# Reading substitutions in a minibinder against a grass SCP domain-containing protein

The target is an SCP domain-containing protein from Poaceae.

Target sequence: MGVPKLATIFLLGLPRAAAMALPSQAQNSPQDYVRLHNAARAAVGVGPVTWDPSVQAFAESYARQRAGDCRLIHSPNRDNLGENLFWGSAGKDWTAADAVNLWVGEKGDYNYASNSCAAGKVCGHYTQVVWRASTAIGCARVVCNEGRGVFITCNYKPAGNFNGQRPY

Starting minibinder: MTITIRDETFTIEVAALLDDDDDDDEAEELFNLLIDAIKQGDPDYDRIIERLYEAFPRRAFANAGMVLYRLPDGGWAATRFR

This is the structural model for those sequences.
């Protein structure tokens, strides 16, 4: 039994899936980040990641440090953690899905057979998301001070993106 | 090329960004200056960003793992990996 189609209109007796066209739920939970990563991983046959509270604590501490400037600077002293960063401009409520979808969107430029990225493109966000050996994640989101936008970081344990290795 | 952001003037040599051994540090600084212009709400930030992006090949930022996106709704986003 599949999920009811979104085309079902707001009539008496509509399935709950159709009624969810008015979302008001949290979009930035640990479960949201994990679900978004695991959708991309499942699409290429890679096992799921799990949320790691110690990696979360690292990401949260670093996001707080960035709240003042919202600059896209990698954390120092990561000790074998991978890191994907996102910034979004003020005026939009940027979410986990916005960040992960941009990272995963690099899949279109990635050639698995040659393990290479299209010239002039970046694929390293995507390859880290689907990196088979990276099994634990932790992420954080901060709305930056003084209208500087939204900063999102995800950390991956152990780190992926070793030169010469395929992500899967 | 000469760029002014918040009364700070920068002189940038495009060729140096492409092939210099220190490209990552210069690219990171310039990338965050572009983002700072957007954050400050400078009335001309769209023009400044477009001119900078035209002057610096996307390859230089891509080599440093950085991407800047202009979205259809007028918003900006940026990503960076390591």

All structures here are generated by models, and the effects on binding are predicted from them rather than measured.

## Mutant 1

What does Ala62→Tyr do in the binder's third helix?

Prediction: Affinity is essentially unchanged. Ala62 only grazes the target's Gly120, Lys121 and Val122, and the larger tyrosine finds no lasting contact, which suggests a peripheral position. The starting design stays.

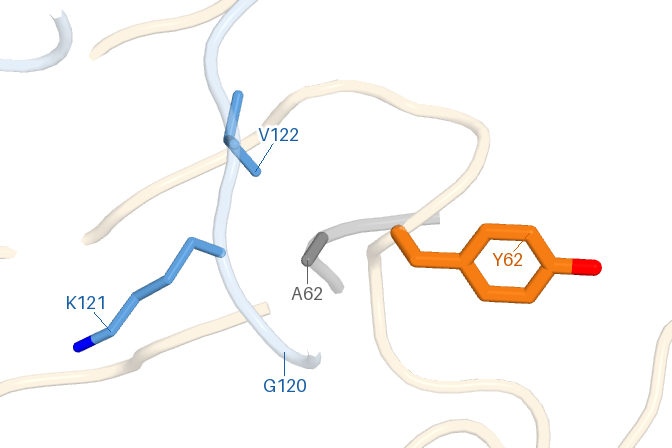
Ala62→Tyr near target Gly120, Lys121 and Val122, with the old side chain gray, the new one orange and target residues blue. Here and below, any dashes link polar atoms that lie close in one sampled model; the discussion ignores those that don't recur across predictions.

## Mutant 2

How does the binder's fourth strand respond to Ala78→Phe/Arg80→Asn?

Prediction: The pair is computed to be unfavorable and is dropped. Ala78 and Arg80 originally pair their backbones with target Trp87 and Leu85, joining strand to strand. The mutant cannot be placed reliably, so its contacts are unknown. A bulky phenylalanine might obstruct the pairing, but either substitution could be responsible.

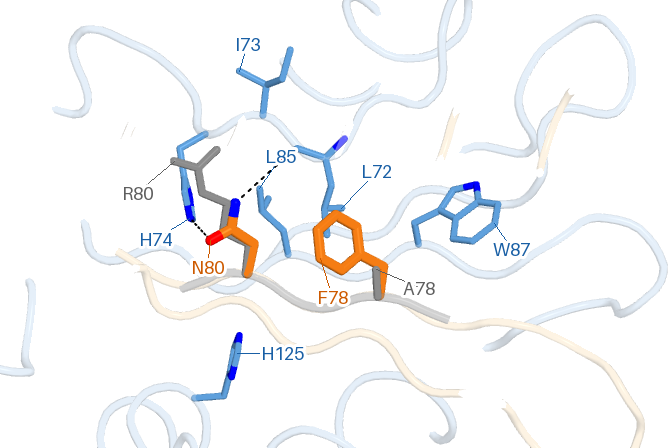
Ala78→Phe/Arg80→Asn with target Leu72, His74, Leu85, Trp87 and His125.

## Mutant 3

What about Arg80→Ser alone?

Prediction: Predicted affinity increases greatly, making this the best design so far. Serine gives up arginine's hydrogen bond to the backbone of target Leu72 and its packing on Leu85. It retains backbone bonds to Leu85 and His125, still rests against Leu72 and His74, and adds a hydrogen bond to His74.

The binder's first helix also engages further: Glu28 bonds to the target's His74 backbone, and Asn32 packs on its Leu72. A small polar side chain plausibly fits this spot better and lets the helix settle.

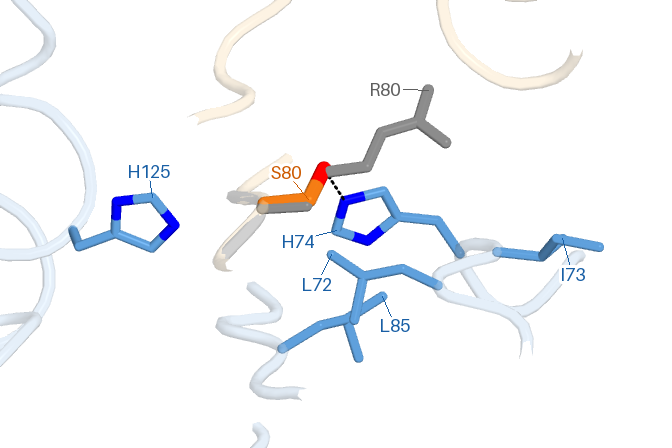
Arg80→Ser among target Leu72, His74, Leu85 and His125.

## Mutant 4

Do the conservative substitutions Ile35→Leu/Asp36→Glu matter in the first helix?

Prediction: They are predicted to stabilize the complex, and both are carried forward. Leu35 keeps isoleucine's contact with target Trp87 and, in this model, also reaches Leu72. The longer acid at binder position 36 switches its salt bridge from target Arg71 to Arg148. Improved packing, improved charge pairing or both could account for the gain.

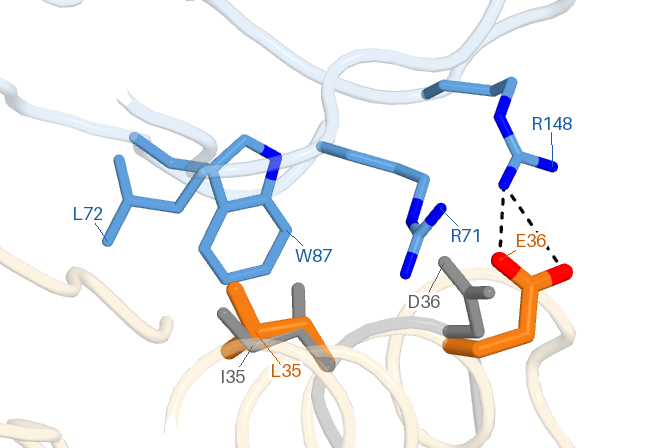
Ile35→Leu/Asp36→Glu beside target Arg71, Leu72, Trp87 and Arg148.

## Mutant 5

How does Asn32→Glu/Trp76→Gln fare, in the first helix and fourth strand?

Prediction: This is a predicted loss, and the mutant is set aside. Glu32 still bonds to the backbone of target Leu72 but stops packing on that residue. Gln76 preserves the backbone bonds to target Ser89 and touches Trp87, though with less nonpolar surface than tryptophan offers. Binder Lys39 also loses its bond to target Asp69. Poorer packing is a plausible cause, at either site.

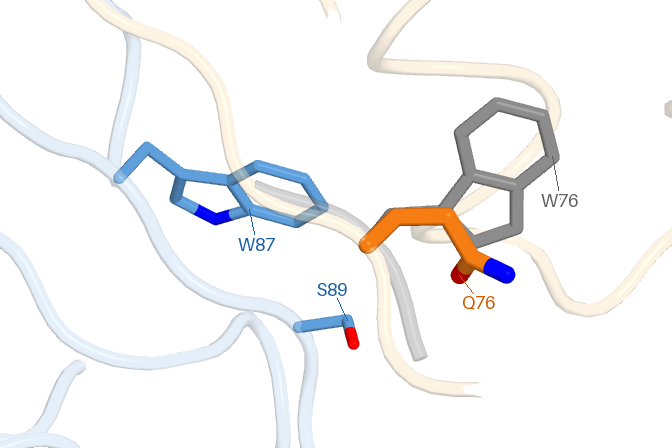
Trp76→Gln next to target Trp87 and Ser89.

## Mutant 6

What follows from Phe81→Tyr, near the end of the fourth strand?

Prediction: The computed effect is neutral, so phenylalanine stays. Both rings lie against target Val122, Gly124 and His125, with the same backbone bonds to His74 and His125. The added hydroxyl finds no partner on the target.

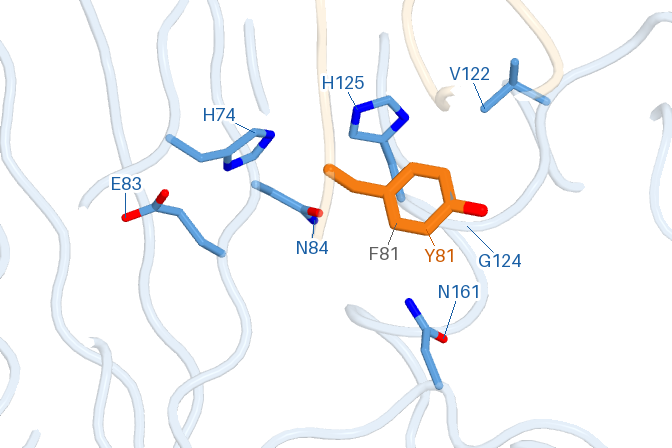
Phe81→Tyr with target His74, Val122, Gly124 and His125.

## Mutant 7

What happens with Lys39→Met/Gly75→Thr, in the first helix and fourth strand?

Prediction: The pair brings a predicted gain and becomes the best design so far. Lys39 bonds to the backbones of target Asp69 and Cys70, but holds a positive charge close to Arg148. Methionine sacrifices those bonds and removes the like charge while still packing on Cys70, Trp87 and Arg148.

Meanwhile, Thr75 packs on target Lys92 and Trp94, where glycine merely brushed Ser89. Relieved repulsion and added surface are both reasonable explanations, and neither is tested separately.

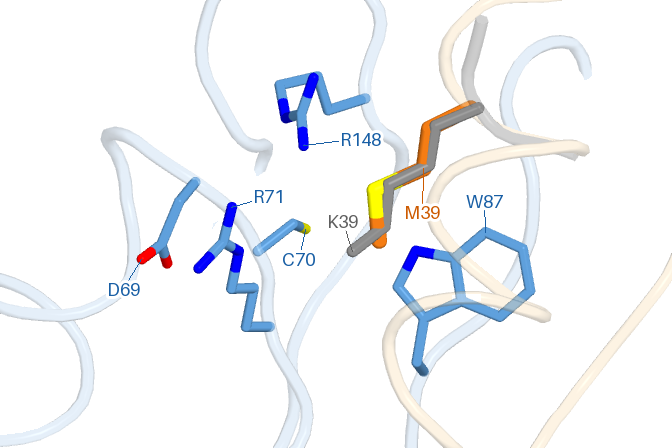
Lys39→Met beside target Asp69, Cys70, Trp87 and Arg148.

## Mutant 8

Does Thr79→Ile/Phe81→Tyr change the fourth strand's hold?

Prediction: Affinity stays about level, and neither substitution is adopted. Ile79 adds target Phe86 to threonine's contacts with Leu102, Trp103 and His125, while Tyr81 reproduces phenylalanine's contacts. An extra contact need not bring a predicted benefit.

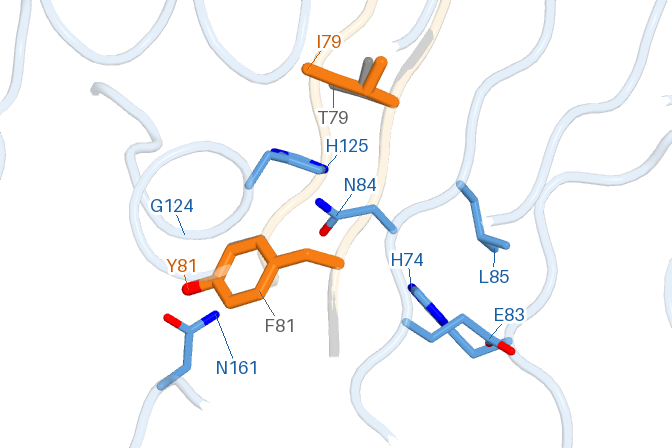
Thr79→Ile/Phe81→Tyr near target His74, Leu85, Gly124 and His125.

## Mutant 9

What does an acid do in the first helix, with Met39→Glu?

Prediction: It is predicted to destabilize the complex severely, so methionine stays. Glutamate forms a salt bridge with target Arg148 but abandons the packing on Cys70 and Trp87. The binder's Arg6 also ends up near Arg148, a pairing of like charges. Covering this nonpolar patch appears to be worth much more than the new salt bridge.

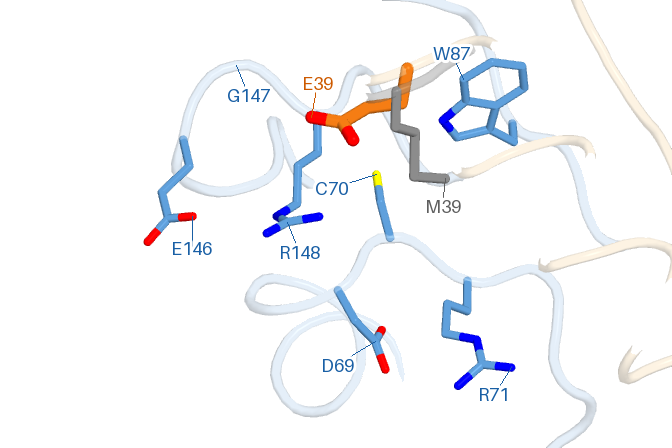
Met39→Glu with target Cys70, Trp87 and Arg148.

## Mutant 10

How does Thr79→Ile behave on its own?

Prediction: No appreciable change in affinity is expected, and threonine remains. Isoleucine again reaches target Phe86 as well as Leu102, Trp103 and His125. Both side chains branch close to the backbone, a shape suited to strands, and this site seems to accept either.

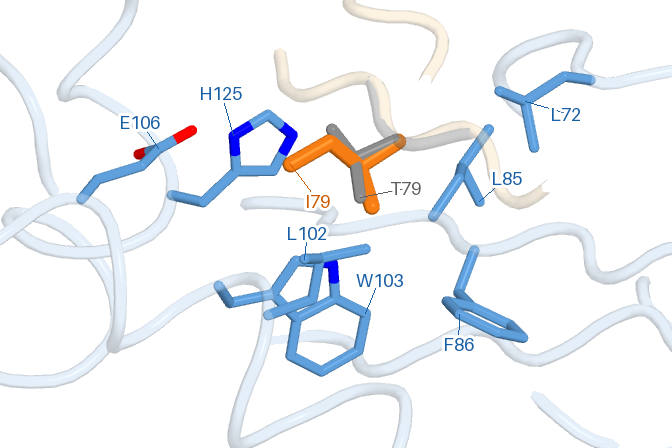
Thr79→Ile among target Phe86, Leu102, Trp103 and His125.

## Mutant 11

What comes of Glu28→Lys/Phe81→Leu, in the first helix and fourth strand?

Prediction: Predicted affinity decreases, and the best design so far stands. Lys28 loses glutamate's packing on target Ile73 and its bond to the His74 backbone. Leu81 still touches target Val122, Gly124 and His125, but its backbone no longer bonds to His74.

Neighbors shift too: binder Ser80 trades packing on target His74 for Leu85 and gains a backbone bond to His74, while binder Asn32 and Thr79 lose packing. Either substitution could be unsettling this region.

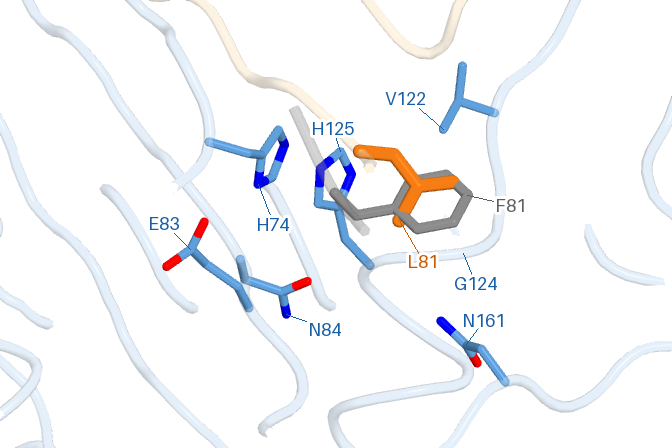
Phe81→Leu with target His74, Val122, Gly124 and His125.

## Mutant 12

Does Phe81→Tyr alone act differently now that the binder carries Met39 and Thr75?

Prediction: It is again computed to be neutral and is not retained. The contacts with target His74, Val122, Gly124 and His125 persist. Binder Glu36 picks up a salt bridge to target Arg71, without evident benefit.

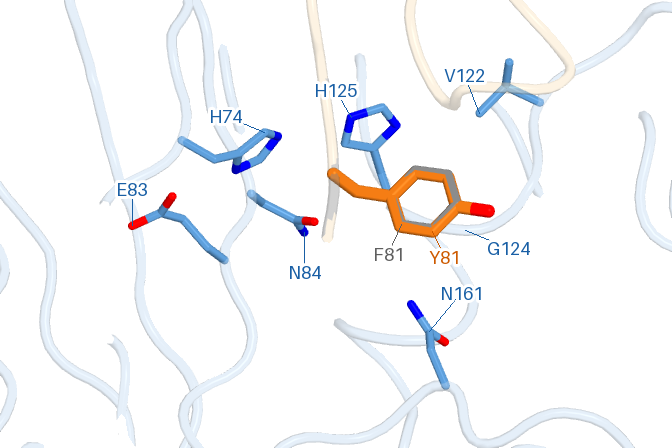
Phe81→Tyr beside target His74, Val122, Gly124 and His125.

## Mutant 13

How does Met39→Glu/Ala62→Glu, in the first and third helices, compare with the best design so far?

Prediction: The result is a large predicted loss, and both are discarded. Glu39 leaves target Cys70 and Trp87, this time touching Arg148 without a salt bridge. Binder Ile38 also comes off Trp87, while Glu62 makes contact with target Gly120. Since Met39→Glu is very costly alone, it probably explains much of this loss.

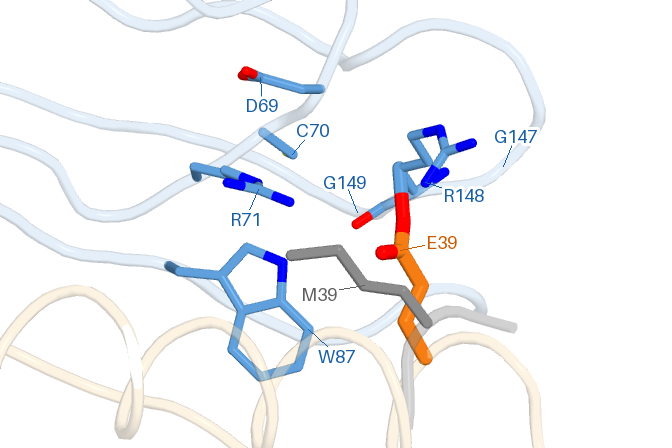
Met39→Glu near target Cys70, Trp87 and Arg148.

## Mutant 14

What is the effect of Glu36→Ala/Gly65→Thr, in the first helix and a loop?

Prediction: Computed affinity falls sharply, so neither is kept. Ala36 cannot make the salt bridge to target Arg148, and binder Ile38 loses contact with target Trp87. Thr65, like glycine, only skims target Val122 and His125. The missing salt bridge is the visible suspect, but replacing a flexible glycine could also strain the binder's loop.

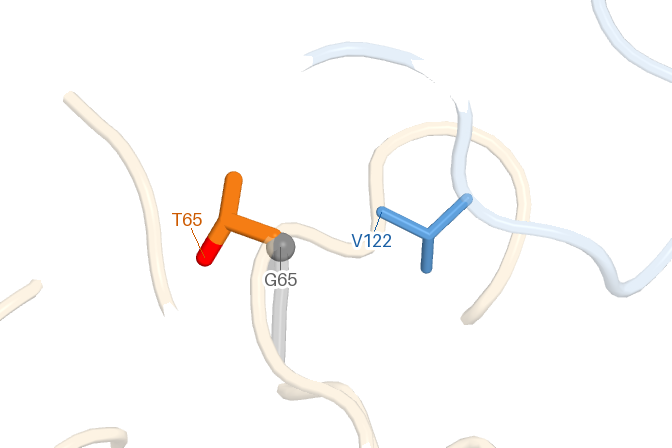
Gly65→Thr near target Val122.

## Mutant 15

And Phe31→Trp/Asp73→Ile, in the first helix and the loop before the fourth strand?

Prediction: This mutant is computed to be strongly unfavorable and goes no further. Trp31 packs on target Leu72, as phenylalanine does. Ile73 forfeits aspartate's salt bridge with target Lys92, and binder Thr75 slips off that lysine too. Losing Lys92 may explain the result, although a cost from the larger ring cannot be excluded.

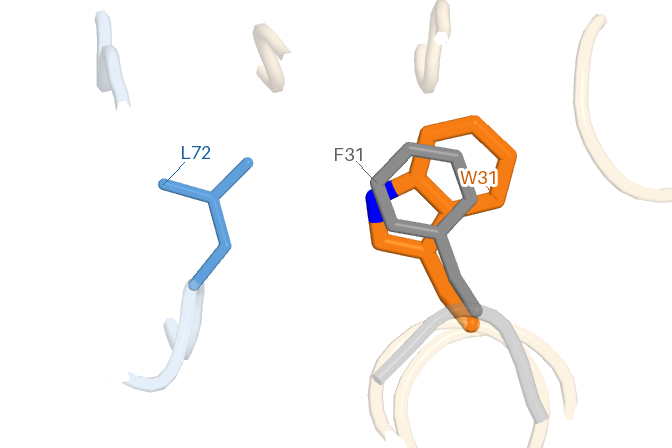
Phe31→Trp against target Leu72.

## Mutant 16

Where does Leu71→Lys/Phe81→Tyr, in the third and fourth strands, leave the complex?

Prediction: Its modelled stability is about the same, and the pair is not adopted. Lys71 packs on target Trp94 as leucine does, probably through the hydrocarbon stretch of its side chain. Tyr81 once more matches phenylalanine's contacts.

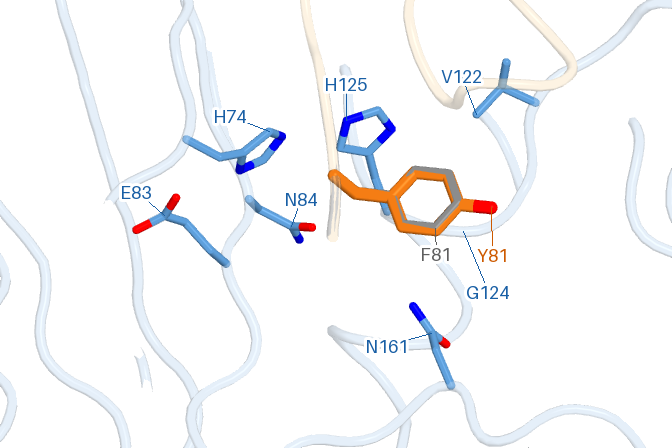
Phe81→Tyr alongside target His74, Val122, Gly124 and His125.

## Mutant 17

What if those strands carry Tyr69→Val/Trp76→Phe instead?

Prediction: There is no clear predicted gain or loss, so the best design so far is unchanged. Val69 no longer reaches target Leu102. Phe76 stops packing on target Ser89 but keeps the backbone bonds to it and the contact with Trp87. The lost contacts may be dispensable, or offset by a salt bridge that appears between binder Glu36 and target Arg71.

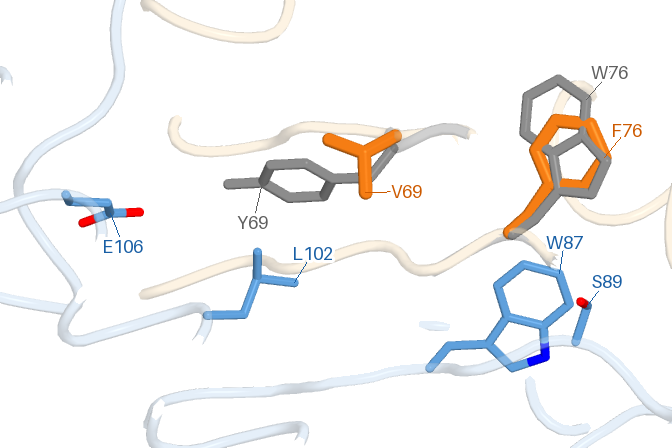
Tyr69→Val/Trp76→Phe with target Trp87, Ser89 and Leu102.

## Mutant 18

How do the first and third helices respond to Leu35→Phe/Ala62→Val?

Prediction: The pair is predicted to destabilize the complex greatly and is left behind. Phe35 touches target Arg71 as well as Trp87, but binder Ile38 loses its hold on Trp87. Val62 makes only faint contact with target Lys121 and Val122. Because position 62 tolerated tyrosine earlier, crowding by Phe35 is the likelier cause, though it is not isolated.

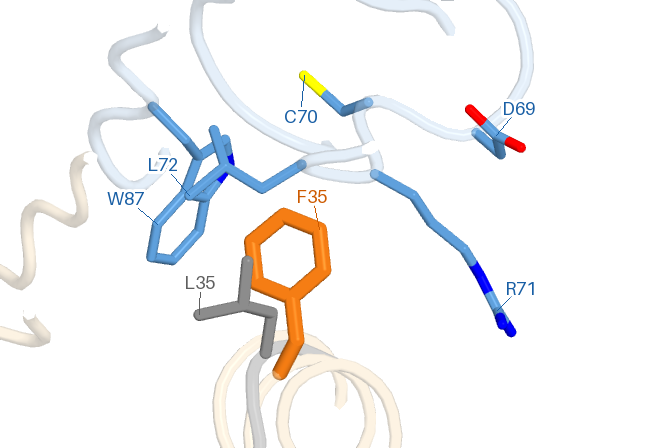
Leu35→Phe beside target Arg71, Leu72 and Trp87.

## The overall best design

Mutant 7 is the overall best, carrying Ile35→Leu/Asp36→Glu/Lys39→Met/Gly75→Thr/Arg80→Ser. Its predicted affinity is far above that of the starting design, and its interface is modelled with confidence.

Final sequence: MTITIRDETFTIEVAALLDDDDDDDEAEELFNLLLEAIMQGDPDYDRIIERLYEAFPRRAFANAGMVLYRLPDGTWAATSFR

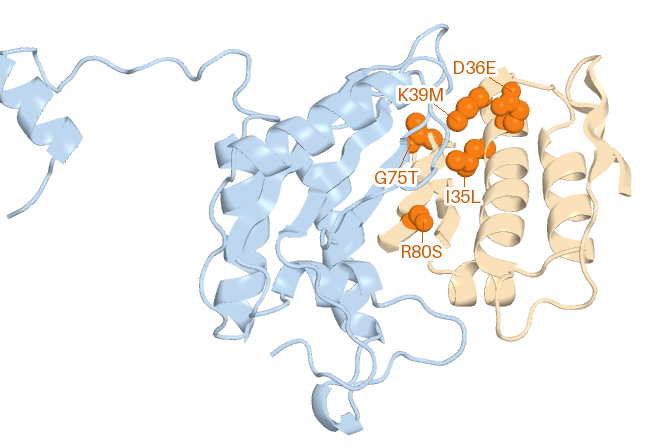
The final complex, with the target pale blue, the binder pale orange and side chains that differ from the start as orange spheres.

## What this target wants

The predictions favor a binder whose fourth strand pairs with the target's backbone from Glu83 to Ser89. Along that strand, they favor a small polar serine at position 80, beside target His74, the only substitution to give a large gain alone. Threonine or isoleucine serves at 79, and phenylalanine or tyrosine at 81. An aromatic ring at 76 and alanine at 78 are cautious choices, resting on paired substitutions.

In the first helix, the predictions favor nonpolar, non-aromatic side chains around target Trp87: Leu35, Ile38 and Met39. Ile38 loses this contact in several of the poorest mutants. Around the edges, the preferred design pairs binder Glu36 with target Arg148, binder Asp73 and Thr75 with target Lys92, and binder Glu28 with the target's His74 backbone, though their separate contributions are unresolved.

The clearest thing to avoid is glutamate at binder position 39, even with an arginine nearby. More tentatively, the predictions argue against a bulky ring at 35 and against removing the acids at 28, 36 and 73.